# Reading a minibinder interface on an antibiotic biosynthesis monooxygenase

The binder covers a mostly helical surface of an antibiotic biosynthesis monooxygenase from Ilumatobacter sp. Alanines and a proline form much of this patch, with charged and polar side chains around them.

Target sequence: MAADQPIIIIGHIDVDPADRDTVVAATADLQRSTREDEPGCLTYTIAADPADPGRIQIVEMWADAATLEAHFQHPNFAATGAAMRAVQRLGGSAMKYRVDATAQVRGPDGGATATFPEG

Starting binder, 64 residues: MLKEMKFKVKGREYTLKFKEKYARAVRAHVRAYIALADANGNEELFESLMKEFKDHMEKMIKKQ

Co-folded model of the target and the binder:
Amino acid sequence: MAADQPIIIIGHIDVDPADRDTVVAATADLQRSTREDEPGCLTYTIAADPADPGRIQIVEMWADAATLEAHFQHPNFAATGAAMRAVQRLGGSAMKYRVDATAQVRGPDGGATATFPEG
Amino acid sequence: MLKEMKFKVKGREYTLKFKEKYARAVRAHVRAYIALADANGNEELFESLMKEFKDHMEKMIKKQ
């Protein structure tokens, strides 16, 4: 149970719209390096929000707390942080969510549901 | 095994030392650093960011 609990990170960083696309593009190889080199990285995306010109969206999923902690010590994390600080940050936040259940959004009949199966 | 990478940004030469297993991260960082430094004239900020990364890599060398 606890050893199998993935962690999802959802967050954002707000920057001057004039800087946003340059910063996002600069992280592309770092995102690839994180996905490819770091054990337990299940999802890792830093992307421009098409509805908000200054917003960078961050979505991550890690296999467990140990792999996320290792990520925080990894040079990819340090380098990505440096890239984000290379421009003026206007705001931001990031939350982590410990996953206790996972199910597909669409059930067997193809209908979207918020309900999780028993178990 | 320790590796070394040299690169130039706006006429300044930098050298990074790192364990070989981090080579992809270092290459990715250097590319990001160059792209952002070329787009931004704040030299003092970028020197500070490079120092932080060097310090981090030194810590990683000292770890087993």
């Amino acid at each position: 149970m606890a050893a199998d609990q993935p962690i999802i990170i959802i967050g954002h960083i707000d920057v001057d719209p004039a800087d946003r696309d340059t910063v996002v593009a600069a992280t592309a190889d770092l995102q690839r390096s994180t996905r490819e080199d770091e054990p337990g990285c299940l999802t890792y995306t830093i992307a421009a929000d098409p509805a908000d010109p200054g917003r960078i969206q961050i979505v991550e999923m890690w296999a467990d707390a140990a792999t996320l902690e290792a990520h925080f010590q990894h040079p990819n994390f340090a380098a990505t942080g440096a890239a984000m600080r290379a421009v003026q940050r206007l705001g931001g936040s990031a939350m982590k969510y410990r996953v206790d259940a996972t199910a597909q959004v669409r059930g067997p009949d193809g209908g979207a549901t918020a309900t999780f199966p028993e178990g | 095994m320790l590796k070394e990478m040299k690169f130039k940004v706006k006429g300044r030469e930098y050298t990074l030392k790192f364990k070989e297993k981090y080579a992809r991260a270092v290459r990715a960082h250097v590319r990001a650093y160059i792209a952002l430094a070329d787009a931004n004239g704040n030299e003092e900020l970028f020197e500070s960011l490079m120092k932080e990364f060097k310090d981090h890599m030194e810590k990683m060398i000292k770890k087993q």

Two binder helices face the target. The first lies across target residues T22 to D37 and also reaches the stretch from Q73 to A86, which the second follows. All structures and outcomes here are computed, not measured in experiments.

Each variant is compared with the template, the best design so far. Mutations always refer to the binder.

## 1. What do L49I and F53M do?

In the second helix, L49 rests against target A82, R85 and A86, while F53 covers P75, A78 and A79.

Result: Predicted affinity falls sharply, and no reliable complex emerges. Branching near the backbone at 49, or losing the flat ring at 53, may spoil the fit over the target's alanines.

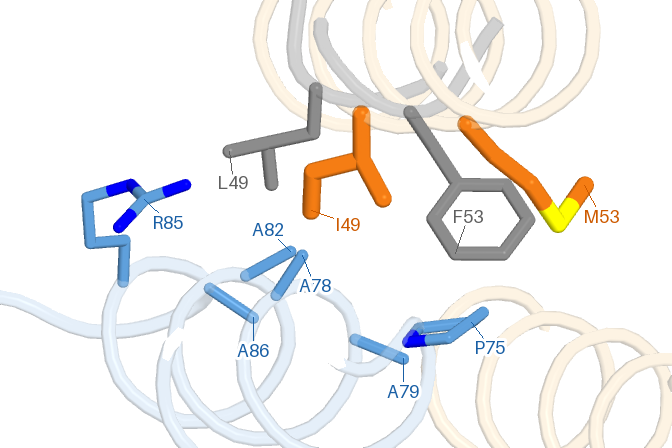
L49I and F53M beside target P75, A78, A79, A82, R85 and A86, with old side chains gray, new ones orange and target residues blue. Here and below, any dashes link polar atoms that lie close in one sampled model; only those that persist from model to model count as bonds in the text.

## 2. How do A25R and L45A fare?

Binder A25 sits against target P75 and N76, and L45 touches target A86.

Result: The pair is expected to hurt badly, leaving the binder's placement uncertain. Arginine may be too large for the space at 25, though the shortened side chain at 45 could contribute.

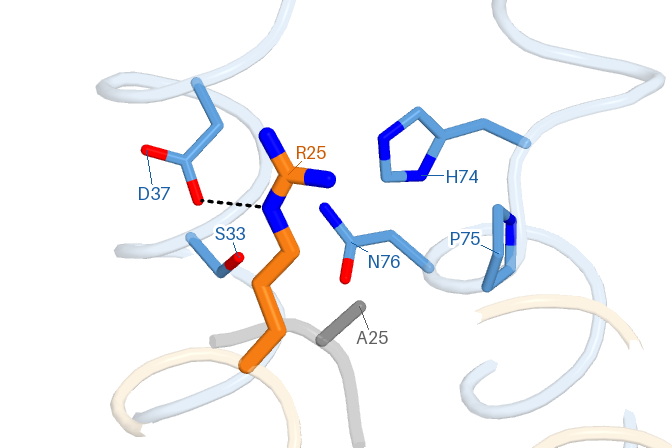
A25R with target S33, D37, H74, P75 and N76.

## 3. What follows from A35F and A39L?

These first-helix alanines only graze the target, A35 at A26 and A39 at T22.

Result: This is a large predicted loss, with no dependable binding arrangement. Light contact need not mean spare room, and the larger side chains may push the helix away.

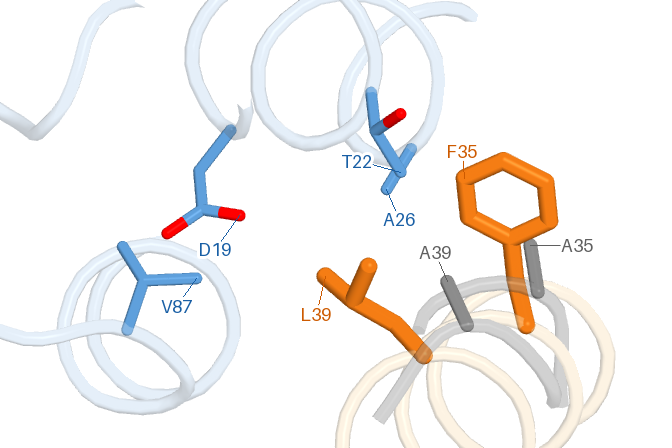
A35F and A39L with target D19, T22, A26 and V87.

## 4. What happens with A28E and M60Y?

Binder A28 lies against target D29 and L30, while M60 brushes Q73 and P75.

Result: Predicted binding is much weaker, and the model cannot settle on a complex. Glutamate would bring negative charge close to target D29, a plausible cause, but the tyrosine's effect cannot be separated.

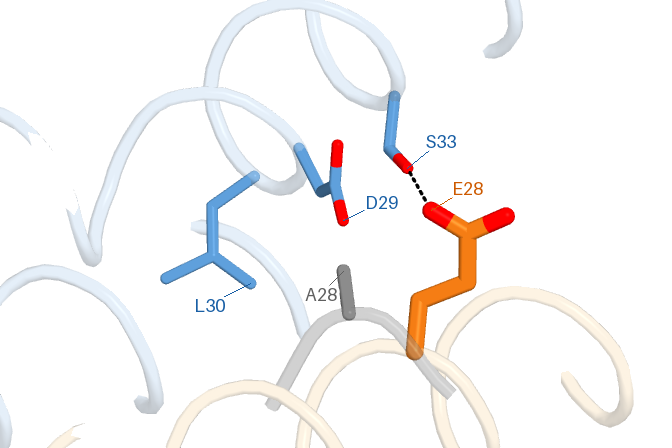
A28E with target D29, L30 and S33.

## 5. What do A28G and L36M bring?

A28 meets target D29 and L30. Binder L36 nestles among target T22, V23, A26, A83 and A86.

Result: Predicted affinity rises, and this variant becomes the template. G28 only skims D29 and L30, while M36 keeps the leucine's partners except A83. Thinner contacts do not readily explain a gain, although glycine may ease crowding against the target helix.

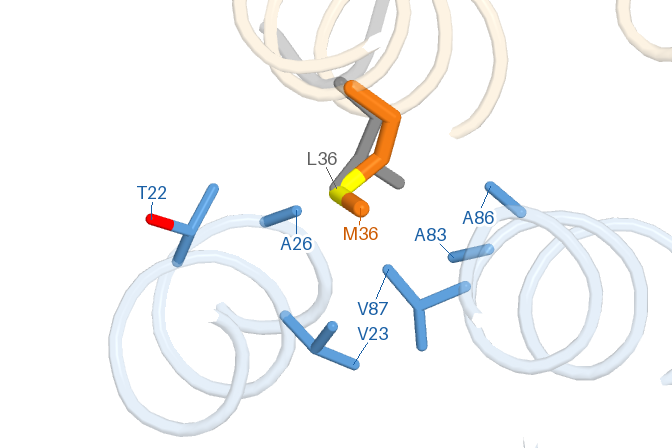
L36M with target T22, V23, A26, A83, A86 and V87.

## 6. How do A25S and K59M fare?

The methyl group of binder A25 meets target P75 and N76. K59 has no lasting contact with the target.

Result: The modelled interaction gets far weaker, with no trustworthy placement. A hydroxyl may be costly to bury beside the proline, though K59M could also act indirectly.

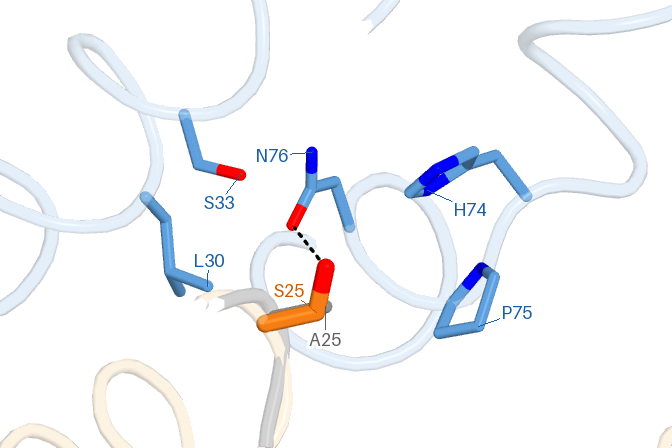
A25S with target L30, S33, H74, P75 and N76.

## 7. What is the effect of D38K and H56V?

Binder D38 has no regular target partner. H56 hydrogen-bonds to the backbone of target Q73 and leans on P75 and A78.

Result: Predicted affinity drops steeply, and the complex is poorly defined. Valine cannot make the histidine's hydrogen bond and suits helices poorly. The charge reversal at 38 may matter too.

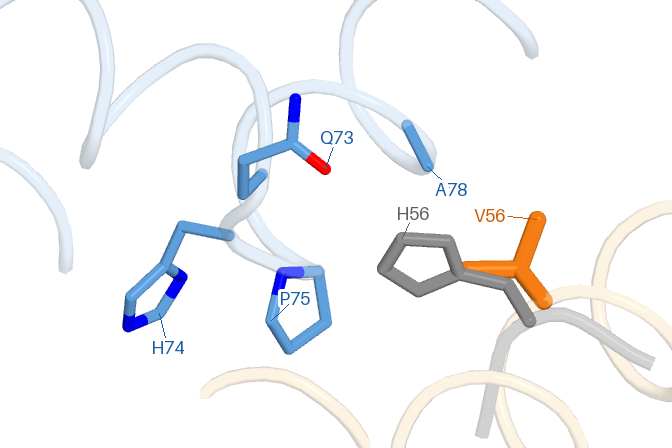
H56V with target Q73, H74, P75 and A78.

## 8. What if A25S comes with K63Q?

A25 adjoins target P75 and N76. Binder K63, near the chain's end, makes only glancing contact with target Q73 in this template.

Result: Another large predicted loss follows, without a credible complex. The serine is shared with variant 6, which casts suspicion on it without isolating it.

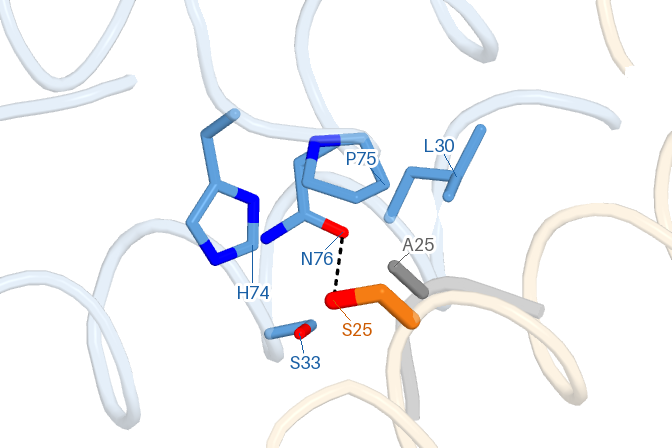
A25S with target L30, S33, H74, P75 and N76.

## 9. What do R31Q, N40F, E52V and H56L do together?

Binder R31 and E52 form salt bridges with target D29 and R85, respectively. N40 and H56 hydrogen-bond to the target backbone at A86 and Q73.

Result: The set is expected to hurt greatly, and the binder finds no convincing position. The replacements cannot reproduce these charge pairs and backbone bonds, which probably help align the helices. No single mutation can be blamed.

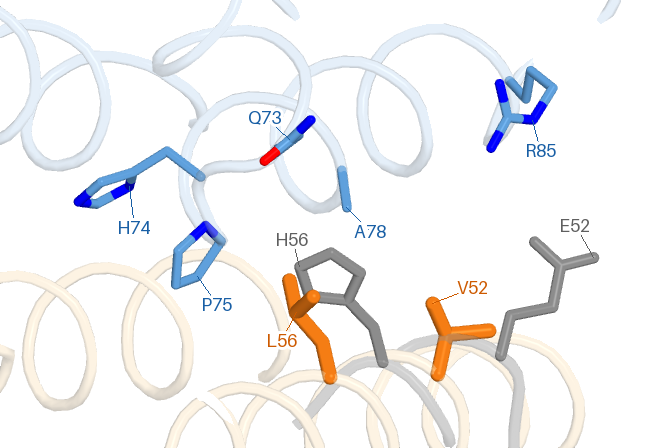
H56L and E52V with target Q73, H74, P75, A78 and R85.

## 10. What comes of V26A and K59M?

Neither binder V26 nor K59 touches the target consistently.

Result: Predicted binding is far weaker. The new residues also stay clear of the target, yet binder H56 loses its hydrogen bond to the Q73 backbone. The effect seems indirect, perhaps through altered packing within the binder.

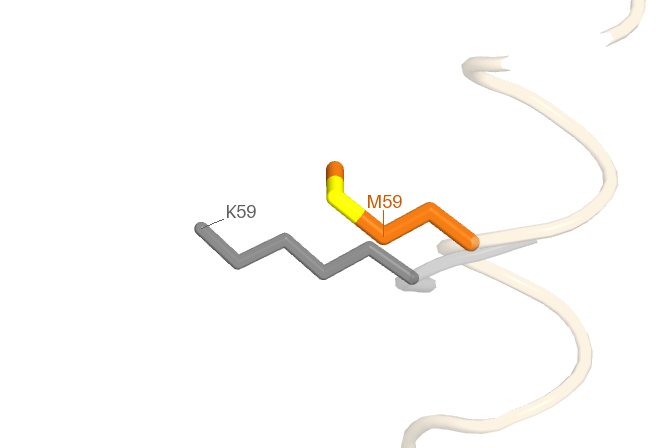
K59M, with no target residue close enough to be drawn.

## 11. How do A25S and G28A fare?

A25 touches target P75 and N76, while G28 lightly meets D29 and L30. G28A restores the starting residue.

Result: Predicted affinity falls a long way, and the docking is unreliable. The serine is again suspect, and the returning methyl at 28 may add crowding.

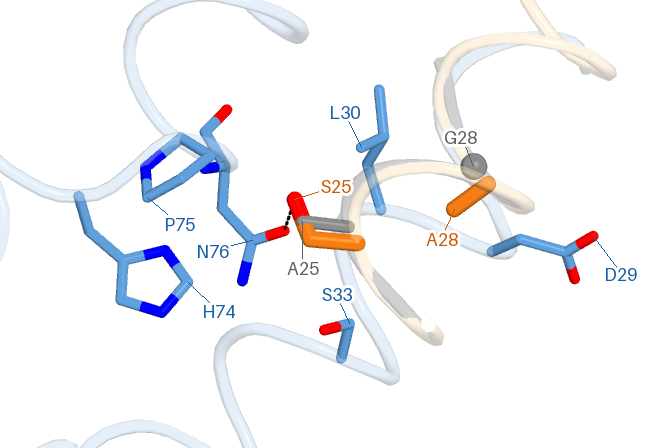
A25S and G28A with target D29, L30, S33, H74, P75 and N76.

## 12. What follows from Y22F, M36L, M60L and K63Q?

Binder Y22 rests on target H74 and P75, and M36 on T22, V23, A26 and A86. M60 grazes Q73 and P75, and K63 grazes Q73.

Result: The modelled interaction gets stronger, and all four mutations enter the template. F22 keeps the tyrosine's partners, L36 regains A83, L60 settles against P75, and Q63 has no lasting target contact. Better nonpolar packing may explain the gain, though the credit cannot be divided. K63Q is evidently tolerated here, strengthening the case against serine in variant 8.

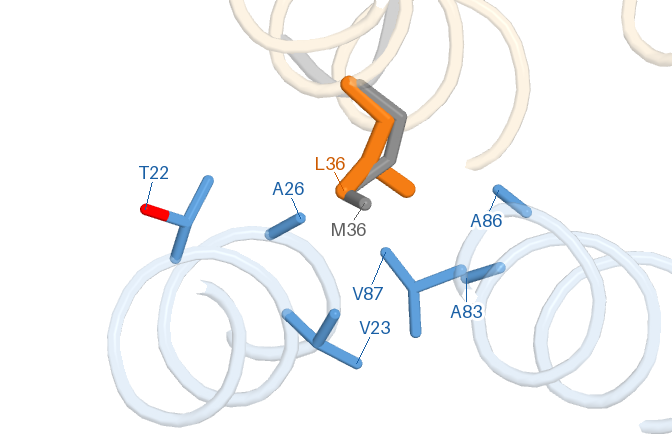
M36L with target T22, V23, A26, A83, A86 and V87.

## 13. What happens with F22T, H29F, N40S and E52W?

Binder F22 covers target H74 and P75, and H29 touches A79. N40 bonds to the backbone of target A86, and E52 pairs with R85.

Result: The predicted loss is large, and no well-defined complex forms. Removing the ring at 22, enlarging the ring at 29 or giving up the salt bridge could each contribute, as could shortening residue 40.

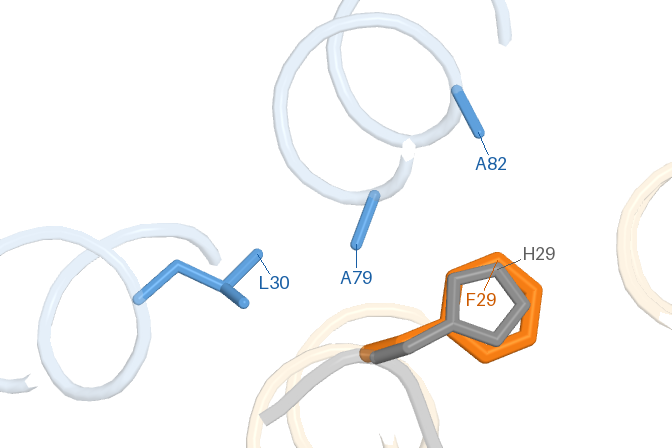
H29F with target L30, A79 and A82.

## 14. What do L16V and A25S do?

Binder L16 lies in a strand, without persistent target contact. A25 sits against target P75 and N76.

Result: Predicted binding is much weaker. V16 remains off the interface, and S25 gains a hydrogen bond to N76. However, binder L49 loses contact with R85, and F53 with P75 and A79. The new bond may come at the price of displacing the second helix.

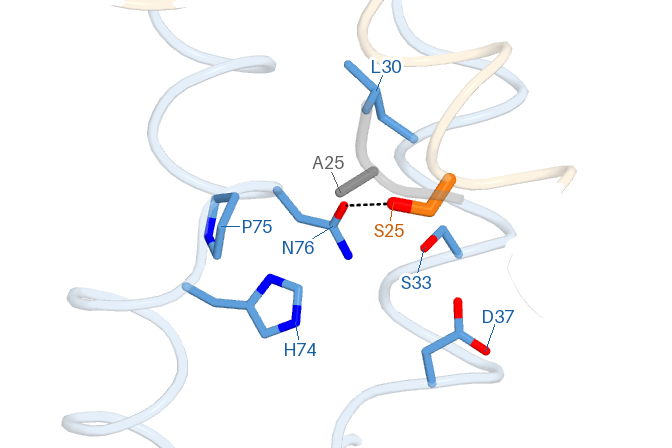
A25S with target L30, S33, D37, H74, P75 and N76.

## 15. What if A25S comes with F53Y?

Both A25 and F53 touch target P75. A25 also meets N76, while F53 extends over A78 and A79.

Result: Predicted affinity falls heavily. S25 hydrogen-bonds to the side chain and backbone of N76, and Y53 keeps A78 and A79, but neither retains contact with P75. The added bonds apparently cannot replace nonpolar cover on the proline.

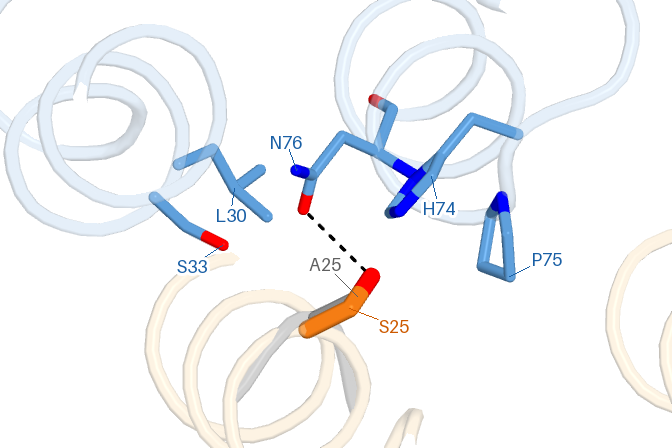
A25S with target L30, S33, H74, P75 and N76.

## 16. How do A35I and K59M fare?

Binder A35 just reaches target A26, while K59 has no stable target partner.

Result: The pair is expected to hurt severely, and the binding arrangement is uncertain. As in variant 3, bulk at 35 may not fit. K59M also appears in two earlier predicted losses, so either mutation could be responsible.

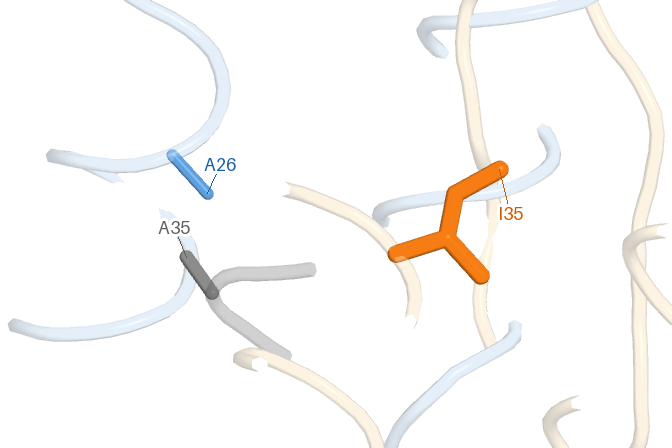
A35I near target A26, with the variant overlaid on the template's bound position.

## 17. What do L45R and L60Q bring?

At opposite ends of the second helix, binder L45 touches target A86 and L60 touches P75.

Result: This is a predicted gain, and both mutations are kept. R45 hydrogen-bonds to the backbone of R85 and Q60 to that of Q73, while binder N40 loses its bond to A86. Long polar side chains probably suit these edges, where they can reach the target backbone while staying partly in water. Neither is tested alone.

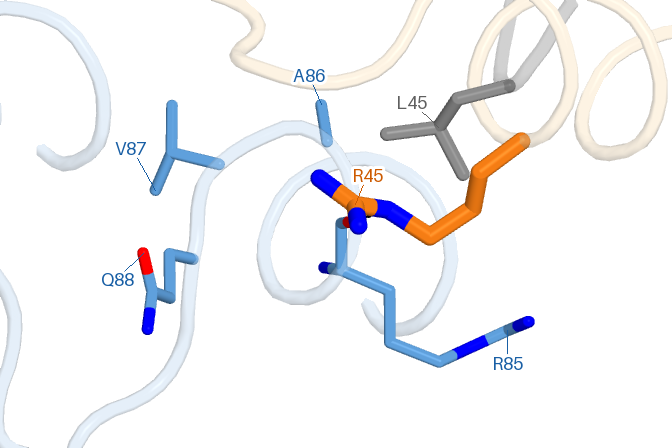
L45R with target R85, A86, V87 and Q88.

## What this target wants from a binder

Variant 17 is the best design overall. It differs from the start by Y22F, A28G, L45R, M60Q and K63Q, its predicted binding is much stronger, and its interface is modelled with confidence.

Final binder: MLKEMKFKVKGREYTLKFKEKFARAVRGHVRAYIALADANGNEERFESLMKEFKDHMEKQIKQQ

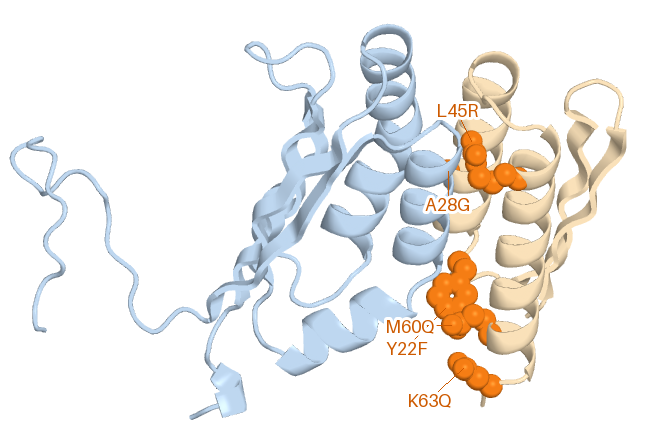
The whole final complex, with the target pale blue, the binder pale orange and side chains that differ from the start as orange spheres.

The predictions favor close nonpolar cover of the target's proline and alanines. Binder F22, A25, F53 and M57 surround target P75, with H29 against A79. L36, F46 and L49 gather around target A86, and position 36 accommodates leucine or methionine. Along the first helix, small residues are favored: alanine at 25, 32, 35 and 39, and glycine at 28.

Around this center, the predictions favor complementary charges and backbone hydrogen bonds. Binder R24 pairs with target E36 and D37, R31 with D29, and E52 with R85. H56 and Q60 reach the backbone of target Q73, and R45 that of R85.

The modelled losses argue against serine or arginine at 25, an acid at 28, bulk at 35, replacing F53, and nonpolar substitutes for E52 or H56. Mutations off the interface, such as K59M, also deserve caution. Because every variant combines mutations, these preferences remain inferences about individual positions.